The target was Selenoprotein W.

Target sequence: MALPVRVVYCRDLSPCFQYLQLKKKLEDEFPGRLDICGEGTPQATGFFEVMVAGKLIHSKKKGDGYVDTESKFLKLVAAIKAALAQG

Starting nanobody, numbered sequentially rather than by an antibody scheme: QVQLVESGGGLVQAGDSLRLACAASGITDSGYVIGWFRQAPGKEREYIARIDMRDGRTYYADSVKGRYTISRDNAKNTAYLQMNSLKPEDTANYYCAAAVRLFSGPRDSDYLYWGQGTQVTVSS

The predicted pose of the binder on its target:
Amino acid sequence: MALPVRVVYCRDLSPCFQYLQLKKKLEDEFPGRLDICGEGTPQATGFFEVMVAGKLIHSKKKGDGYVDTESKFLKLVAAIKAALAQG
Amino acid sequence: QVQLVESGGGLVQAGDSLRLACAASGITDSGYVIGWFRQAPGKEREYIARIDMRDGRTYYADSVKGRYTISRDNAKNTAYLQMNSLKPEDTANYYCAAAVRLFSGPRDSDYLYWGQGTQVTVSS
Repeated sequence: MALPVRVVYCRDLSPCFQYLQLKKKLEDEFPGRLDICGEGTPQATGFFEVMVAGKLIHSKKKGDGYVDTESKFLKLVAAIKAALAQG
Repeated sequence: QVQLVESGGGLVQAGDSLRLACAASGITDSGYVIGWFRQAPGKEREYIARIDMRDGRTYYADSVKGRYTISRDNAKNTAYLQMNSLKPEDTANYYCAAAVRLFSGPRDSDYLYWGQGTQVTVSS
């Protein structure tokens, strides 16, 4: 059973490229293990929210920005590894 | 939607220079990297160079160091590959590709979007 990863982003600007690149990198890191779902909002809210198995791991609303540094990416990878180990 | 269009390929003589362009559309900020790759017939795709479109930092494969120069024009969202002292072994289909800055690198798997390619043929 693939682990759910949900990304909520604003559709109208750069978030689409950020989402699609993150998705590709996570799929490469965890081939066949993840069910990554993206949701674009109709408004230019600037959201970029990443949930792993229902738990909010990264939130641009709370000041995390995009997943644009290695440390942010590694935190997300660690959360995914932990969730995979639990299931 | 992101699109990359290569131009500037053609047939040239050994020793000539060519300048390729990679025009990017659908990207609204400079937080990305353009990479150049080439593929000769019957060979695997080979990394050439990349440029960070935000800060202009460049990286080159050893195989082209000293002969190729990568540059950018942010007003046009375009990266350029200047190829000097061309040799017949530079004959290939040349592709540009785009990645976000964090995930960029020398591997084709680092890049999400790809152009269709422009042919460069260097006759002896």

Every structure and effect described here came from comparing computer predictions, and none was measured.

## Position 102: tyrosine

The first mutant put tyrosine in place of Leu102, in the binder's CDR3 loop. This was predicted to make binding weaker than in the template, meaning the best design so far. Leucine had rested against the target's Asp68, Thr69 and Glu70, where a loop runs into a helix. With tyrosine, the model could not place the binder reliably, so it was unclear whether the ring or its hydroxyl was responsible.

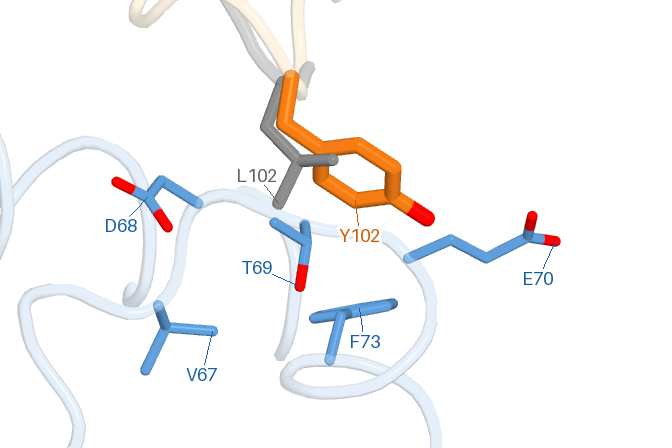
Tyrosine in place of Leu102 near the target's Asp68, Thr69 and Glu70, with the old side chain gray, the new one orange and target residues blue. Dashes in these pictures mark polar contacts in a single prediction; the text counts only contacts that most of the models share.

## Position 107: tyrosine

For tyrosine in place of Arg107, also in CDR3, the predicted outcome against the template was a wash. Arginine had held its positive charge near another, on the target's Lys25. Tyrosine removed that pairing but formed no lasting contact of its own, which suggested that the repulsion had cost little. The template kept its arginine.

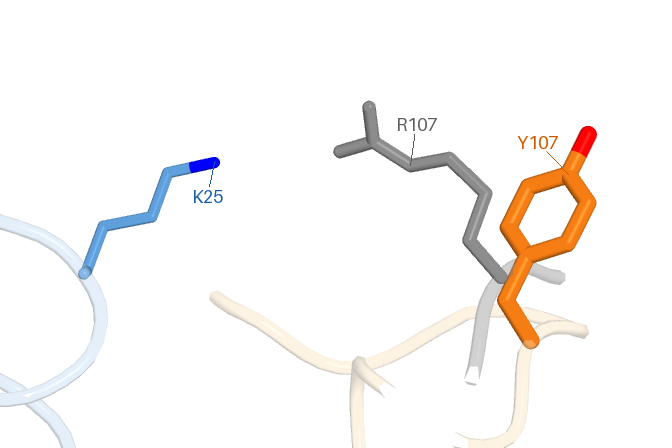
Tyrosine in place of Arg107, with the target's Lys25.

## Position 113: tryptophan

With tryptophan in place of Tyr113 in CDR3, one would have expected a weaker hold than the template's. The tyrosine had lain against the target's Phe17, one aromatic ring meeting another. The mutant gave no dependable binding arrangement, so being aromatic was apparently not enough to suit this spot.

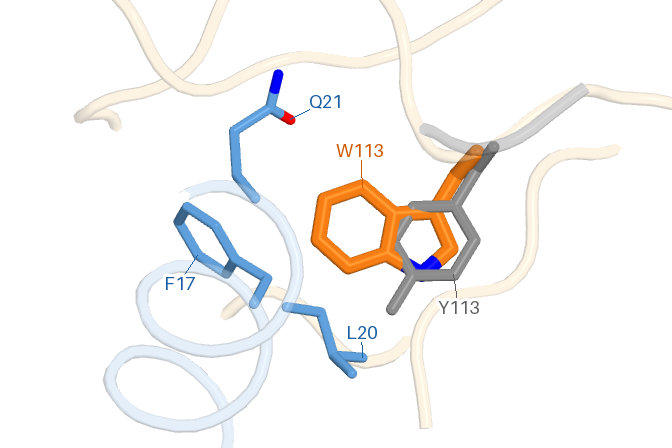
Tryptophan in place of Tyr113, with the target's Phe17, Leu20 and Gln21.

## Position 109: alanine

The mutant with alanine in place of Ser109 in CDR3 came out on par with the template in predicted binding. Serine had only grazed the target's Lys24 and Asp28. Alanine made a hydrogen bond to Lys24 through its own backbone, but that brought no clear benefit, and the mutation was left behind.

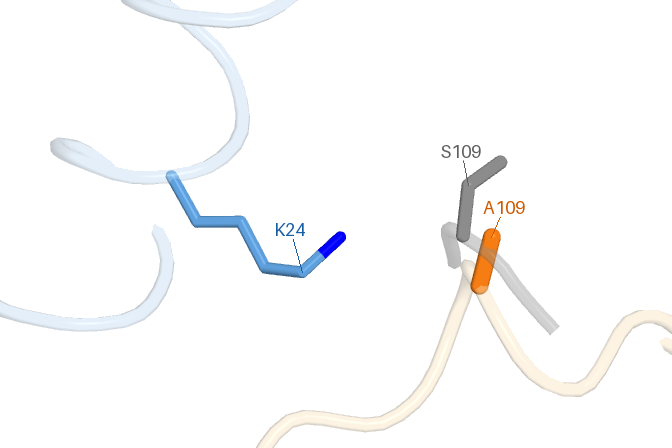
Alanine in place of Ser109, with the target's Lys24.

## Position 99: lysine

Next came lysine in place of Ala99, early in CDR3, which weakened the computed affinity. The small alanine had just brushed the target's Phe17 and Gln21. With lysine, the complex could not be modelled with confidence. A long, charged side chain may have been hard to accommodate there.

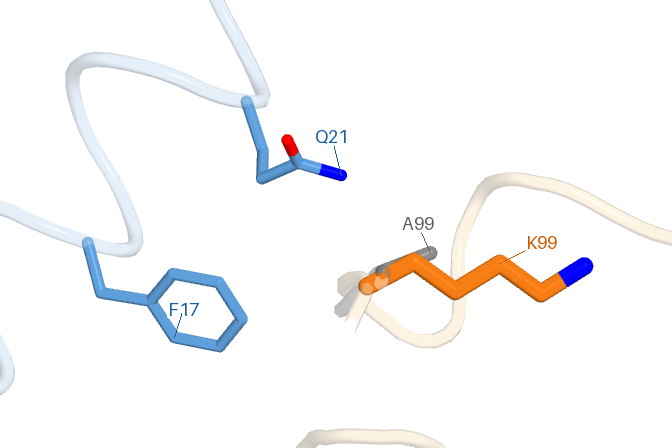
Lysine in place of Ala99, with the target's Phe17 and Gln21.

## Position 99: leucine

The calculation for leucine in place of Ala99 suggested poorer binding than the template's. Again, alanine's light contact with the target's Phe17 and Gln21 gave way to an uncertain placement. Since leucine carries no charge, the simplest reading of both mutants was that this position had little room.

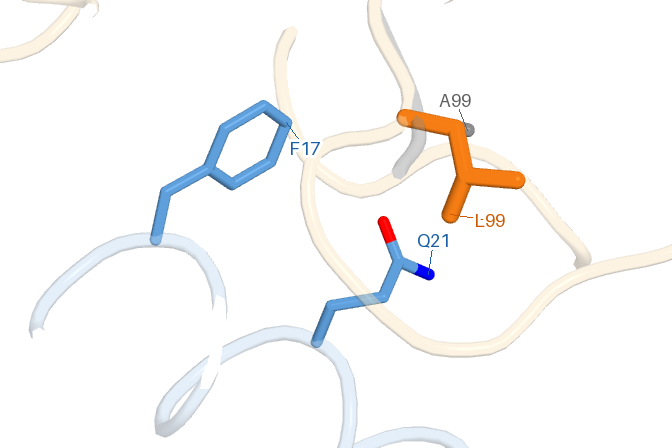
Leucine in place of Ala99, laid onto the template's pose, with the target's Phe17 and Gln21.

## Position 103: leucine

Leucine in place of Phe103 in CDR3 made predicted binding weaker. The phenylalanine ring had reached across two target helices, touching Gln21, Leu22 and Lys25 on one and Phe73 on the other. The mutant found no trustworthy fit. Leucine is hydrophobic too, so the broad, flat shape of the ring probably mattered.

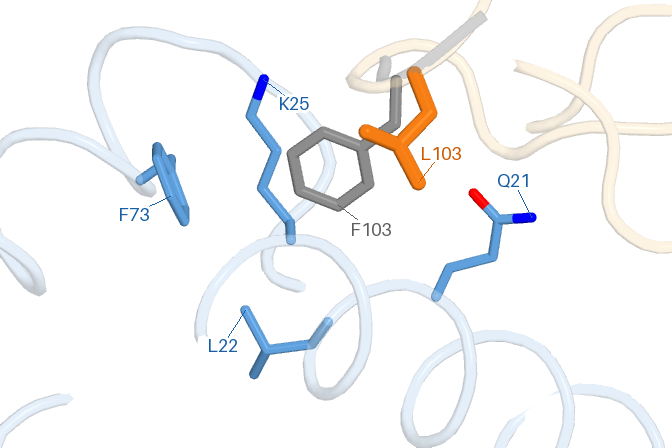
Leucine in place of Phe103, with the target's Gln21, Leu22, Lys25 and Phe73.

## Position 100: leucine

For leucine in place of Val100 in CDR3, the predicted outcome was a large gain over the template. Like valine, leucine nestled against the target's Phe17, Gln18 and Gln21, with a hydrogen bond from its backbone to Gln21. Meanwhile, in the binder's CDR1, Asp29 gained a hydrogen bond to the target's Gln18, and Tyr32 lost touch with Phe17.

The unchanged partners at position 100 did not by themselves explain so large an effect. Perhaps the longer side chain filled the space better and let the binder settle differently. This mutant became the template.

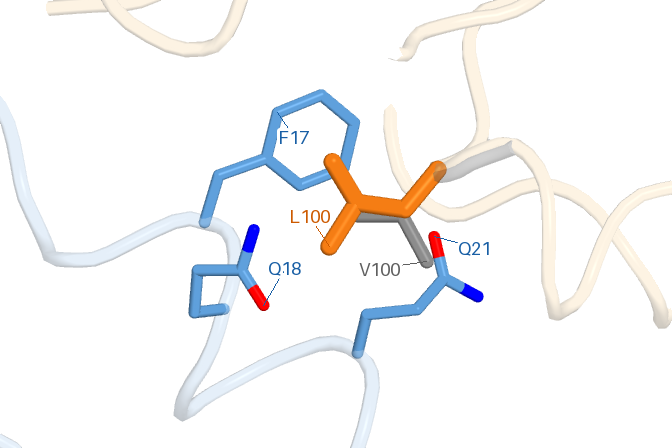
Leucine in place of Val100, with the target's Phe17, Gln18 and Gln21.

## Position 113: aspartate

With aspartate in place of Tyr113, one would have expected far weaker binding than the new template's. The ring that had met the target's Phe17 became a short, charged group, and the binder's position grew uncertain. Together with the tryptophan mutant, this pointed to a preference for a ring of about tyrosine's size.

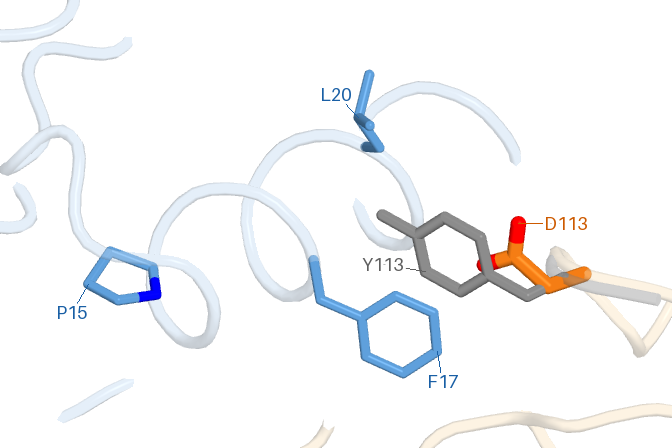
Aspartate in place of Tyr113, with the target's Pro15, Phe17 and Leu20.

## Position 100: glutamate

The mutant with glutamate in place of Leu100 fell far below the template in predicted binding. Leucine had covered the target's Phe17, Gln18 and Gln21, whereas glutamate yielded no reliable complex. Shielding a charge from water is costly, and since valine and leucine both fitted here, the site seemed to call for a hydrocarbon side chain.

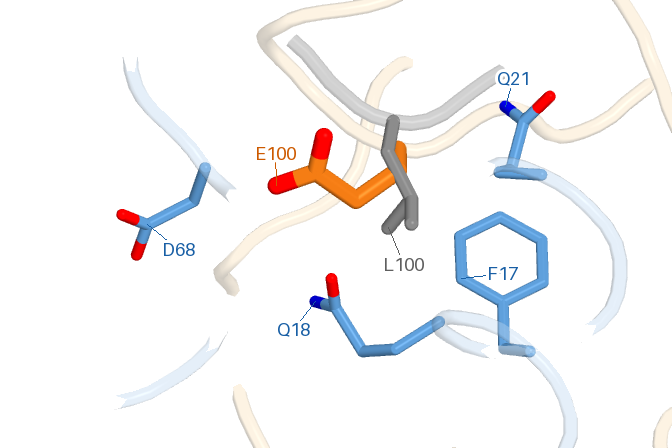
Glutamate in place of Leu100, with the target's Phe17, Gln18, Gln21 and Asp68.

## Position 102: phenylalanine

Then came phenylalanine in place of Leu102, which improved the computed affinity. The ring kept leucine's contacts with the target's Asp68, Thr69 and Glu70 and extended to Phe73, which the binder's Phe103 no longer touched. The meeting of Phe102 and Phe73 plausibly supplied the gain.

Tyrosine differs only by a hydroxyl, so that polar group may have been its drawback, although it had been tried on an earlier template. Phe102 joined Leu100 in the template.

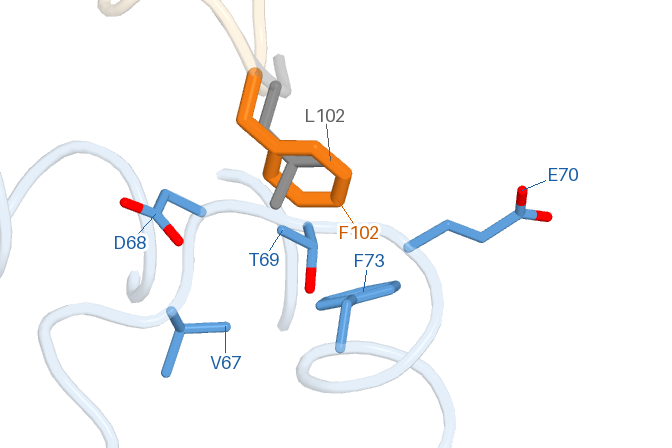
Phenylalanine in place of Leu102, with the target's Asp68, Thr69, Glu70 and Phe73.

## Position 103: tryptophan

Evaluating tryptophan in place of Phe103 suggested poorer binding than the template's. Tryptophan retained phenylalanine's contacts with the target's Gln21, Leu22 and Lys25, and also reached Val67 and Phe73. The contacts therefore did not explain the loss, though the bulkier ring may have fitted awkwardly. Touching more of the target was no guarantee of a better prediction.

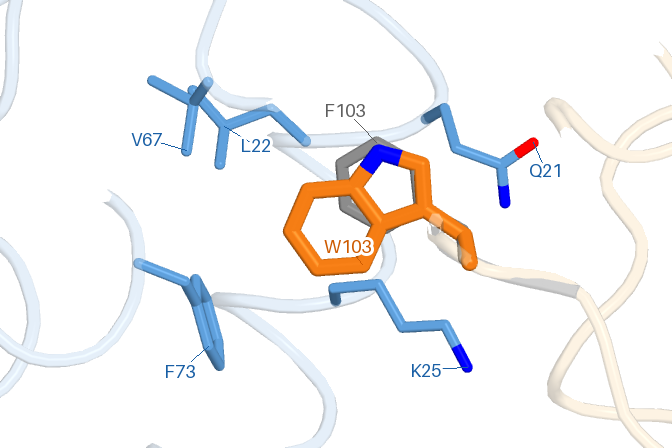
Tryptophan in place of Phe103, with the target's Gln21, Leu22, Lys25, Val67 and Phe73.

## Position 98: aspartate

Aspartate in place of Ala98, at the base of CDR3, was predicted to make binding weaker. Alanine had only skimmed the target's Phe17 and Gln21, while aspartate pressed against Phe17. Elsewhere in the binder, Ile27 lost its contact with Phe17 and Phe102 gained one with the target's Lys25. Giving Phe17 a charged neighbor while it lost a hydrophobic one was probably a poor exchange.

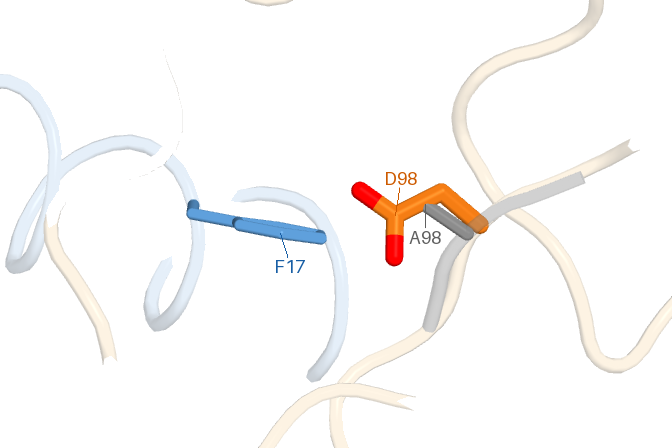
Aspartate in place of Ala98, with the target's Phe17.

## Position 103: valine

For valine in place of Phe103, the predicted outcome against the template was a large loss. Where the ring had lain along the target's Gln21, Leu22 and Lys25, the short, branched valine presumably could not reach as well, and no convincing complex emerged. With leucine and tryptophan also falling short, phenylalanine appeared to have the most suitable size and shape.

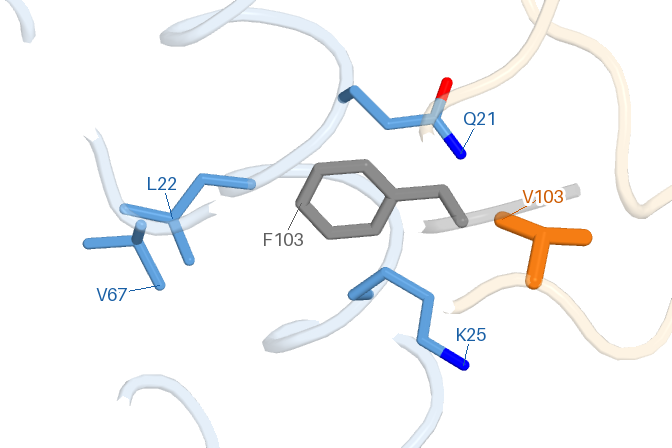
Valine in place of Phe103, with the target's Gln21, Leu22, Lys25 and Val67.

## Position 26: asparagine

With asparagine in place of Gly26 in CDR1, one would have expected binding about as tight as the template's. Glycine had made only glancing contact with the target's Leu13, and asparagine found no consistent partner. This position seemed to lie at the fringe of the interface, and glycine stayed.

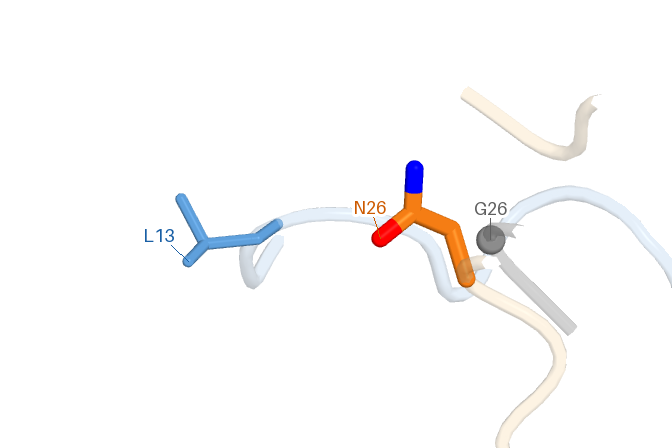
Asparagine in place of Gly26, with the target's Leu13.

## Position 109: tyrosine

The mutant with tyrosine in place of Ser109 showed stronger predicted binding than the template. Where serine had hardly reached the target's Lys24 and Asp28, tyrosine lay against both and hydrogen-bonded to the backbone of Lys24. The binder's Phe102 also picked up the target's Lys25, and its Arg107 formed a salt bridge with Asp28.

Since alanine had changed little on an earlier template, the benefit likely came from a side chain long enough to cover this stretch of helix, helped by the neighboring adjustments. Tyr109 was kept.

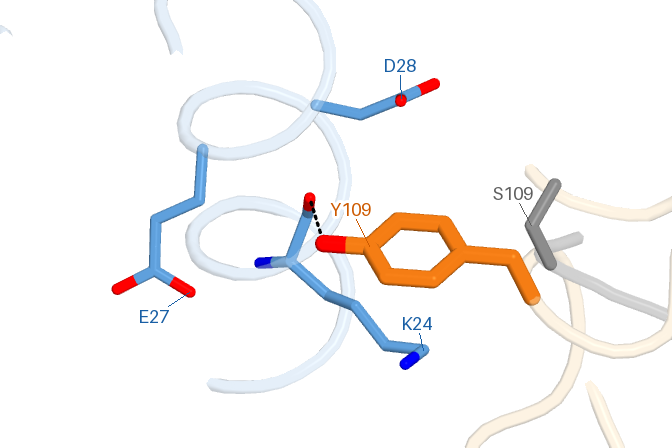
Tyrosine in place of Ser109, with the target's Lys24, Glu27 and Asp28.

## What the target wanted

The best design carried leucine in place of Val100, phenylalanine in place of Leu102 and tyrosine in place of Ser109. It was predicted to bind far better than the starting nanobody, with moderate confidence in the modelled interface.

Final sequence: QVQLVESGGGLVQAGDSLRLACAASGITDSGYVIGWFRQAPGKEREYIARIDMRDGRTYYADSVKGRYTISRDNAKNTAYLQMNSLKPEDTANYYCAAALRFFSGPRDYDYLYWGQGTQVTVSS

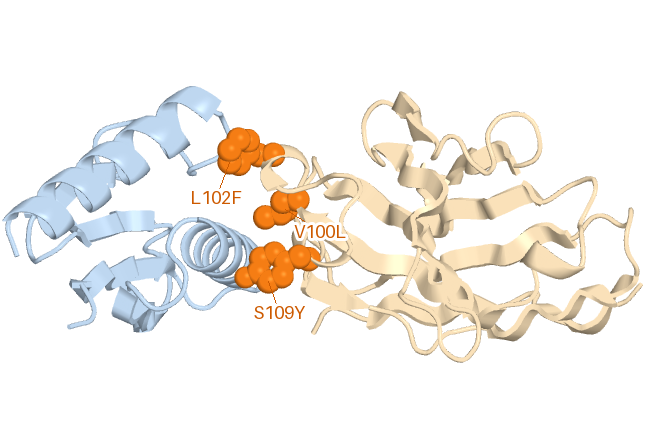
The final complex, with the target pale blue, the binder pale orange and the side chains that differ from the start as orange spheres.

The predictions favored a CDR3 that covered the target's helix from Phe17 to Asp28 and reached across to Asp68 through Phe73. Around the target's Phe17, they favored leucine at binder position 100 and tyrosine at 113, accompanied by Ile27 and Leu112. Phenylalanine was preferred at both 102 and 103, the former reaching the target's Phe73 and the latter lying along Gln21, Leu22 and Lys25. At 109, they favored a tyrosine combining surface contact with a hydrogen bond.

Polar links completed the modelled interface: the binder's Asp29 to the target's Gln18, the backbones of Leu100 and Asp110 to Gln21, and Arg107 to Asp28.

The predictions argued against charged side chains near the target's Phe17, at binder positions 98, 99, 100 and 113. They also disfavored extra bulk at 99, tyrosine at 102, tryptophan at 103 or 113, and smaller aliphatic side chains at 103.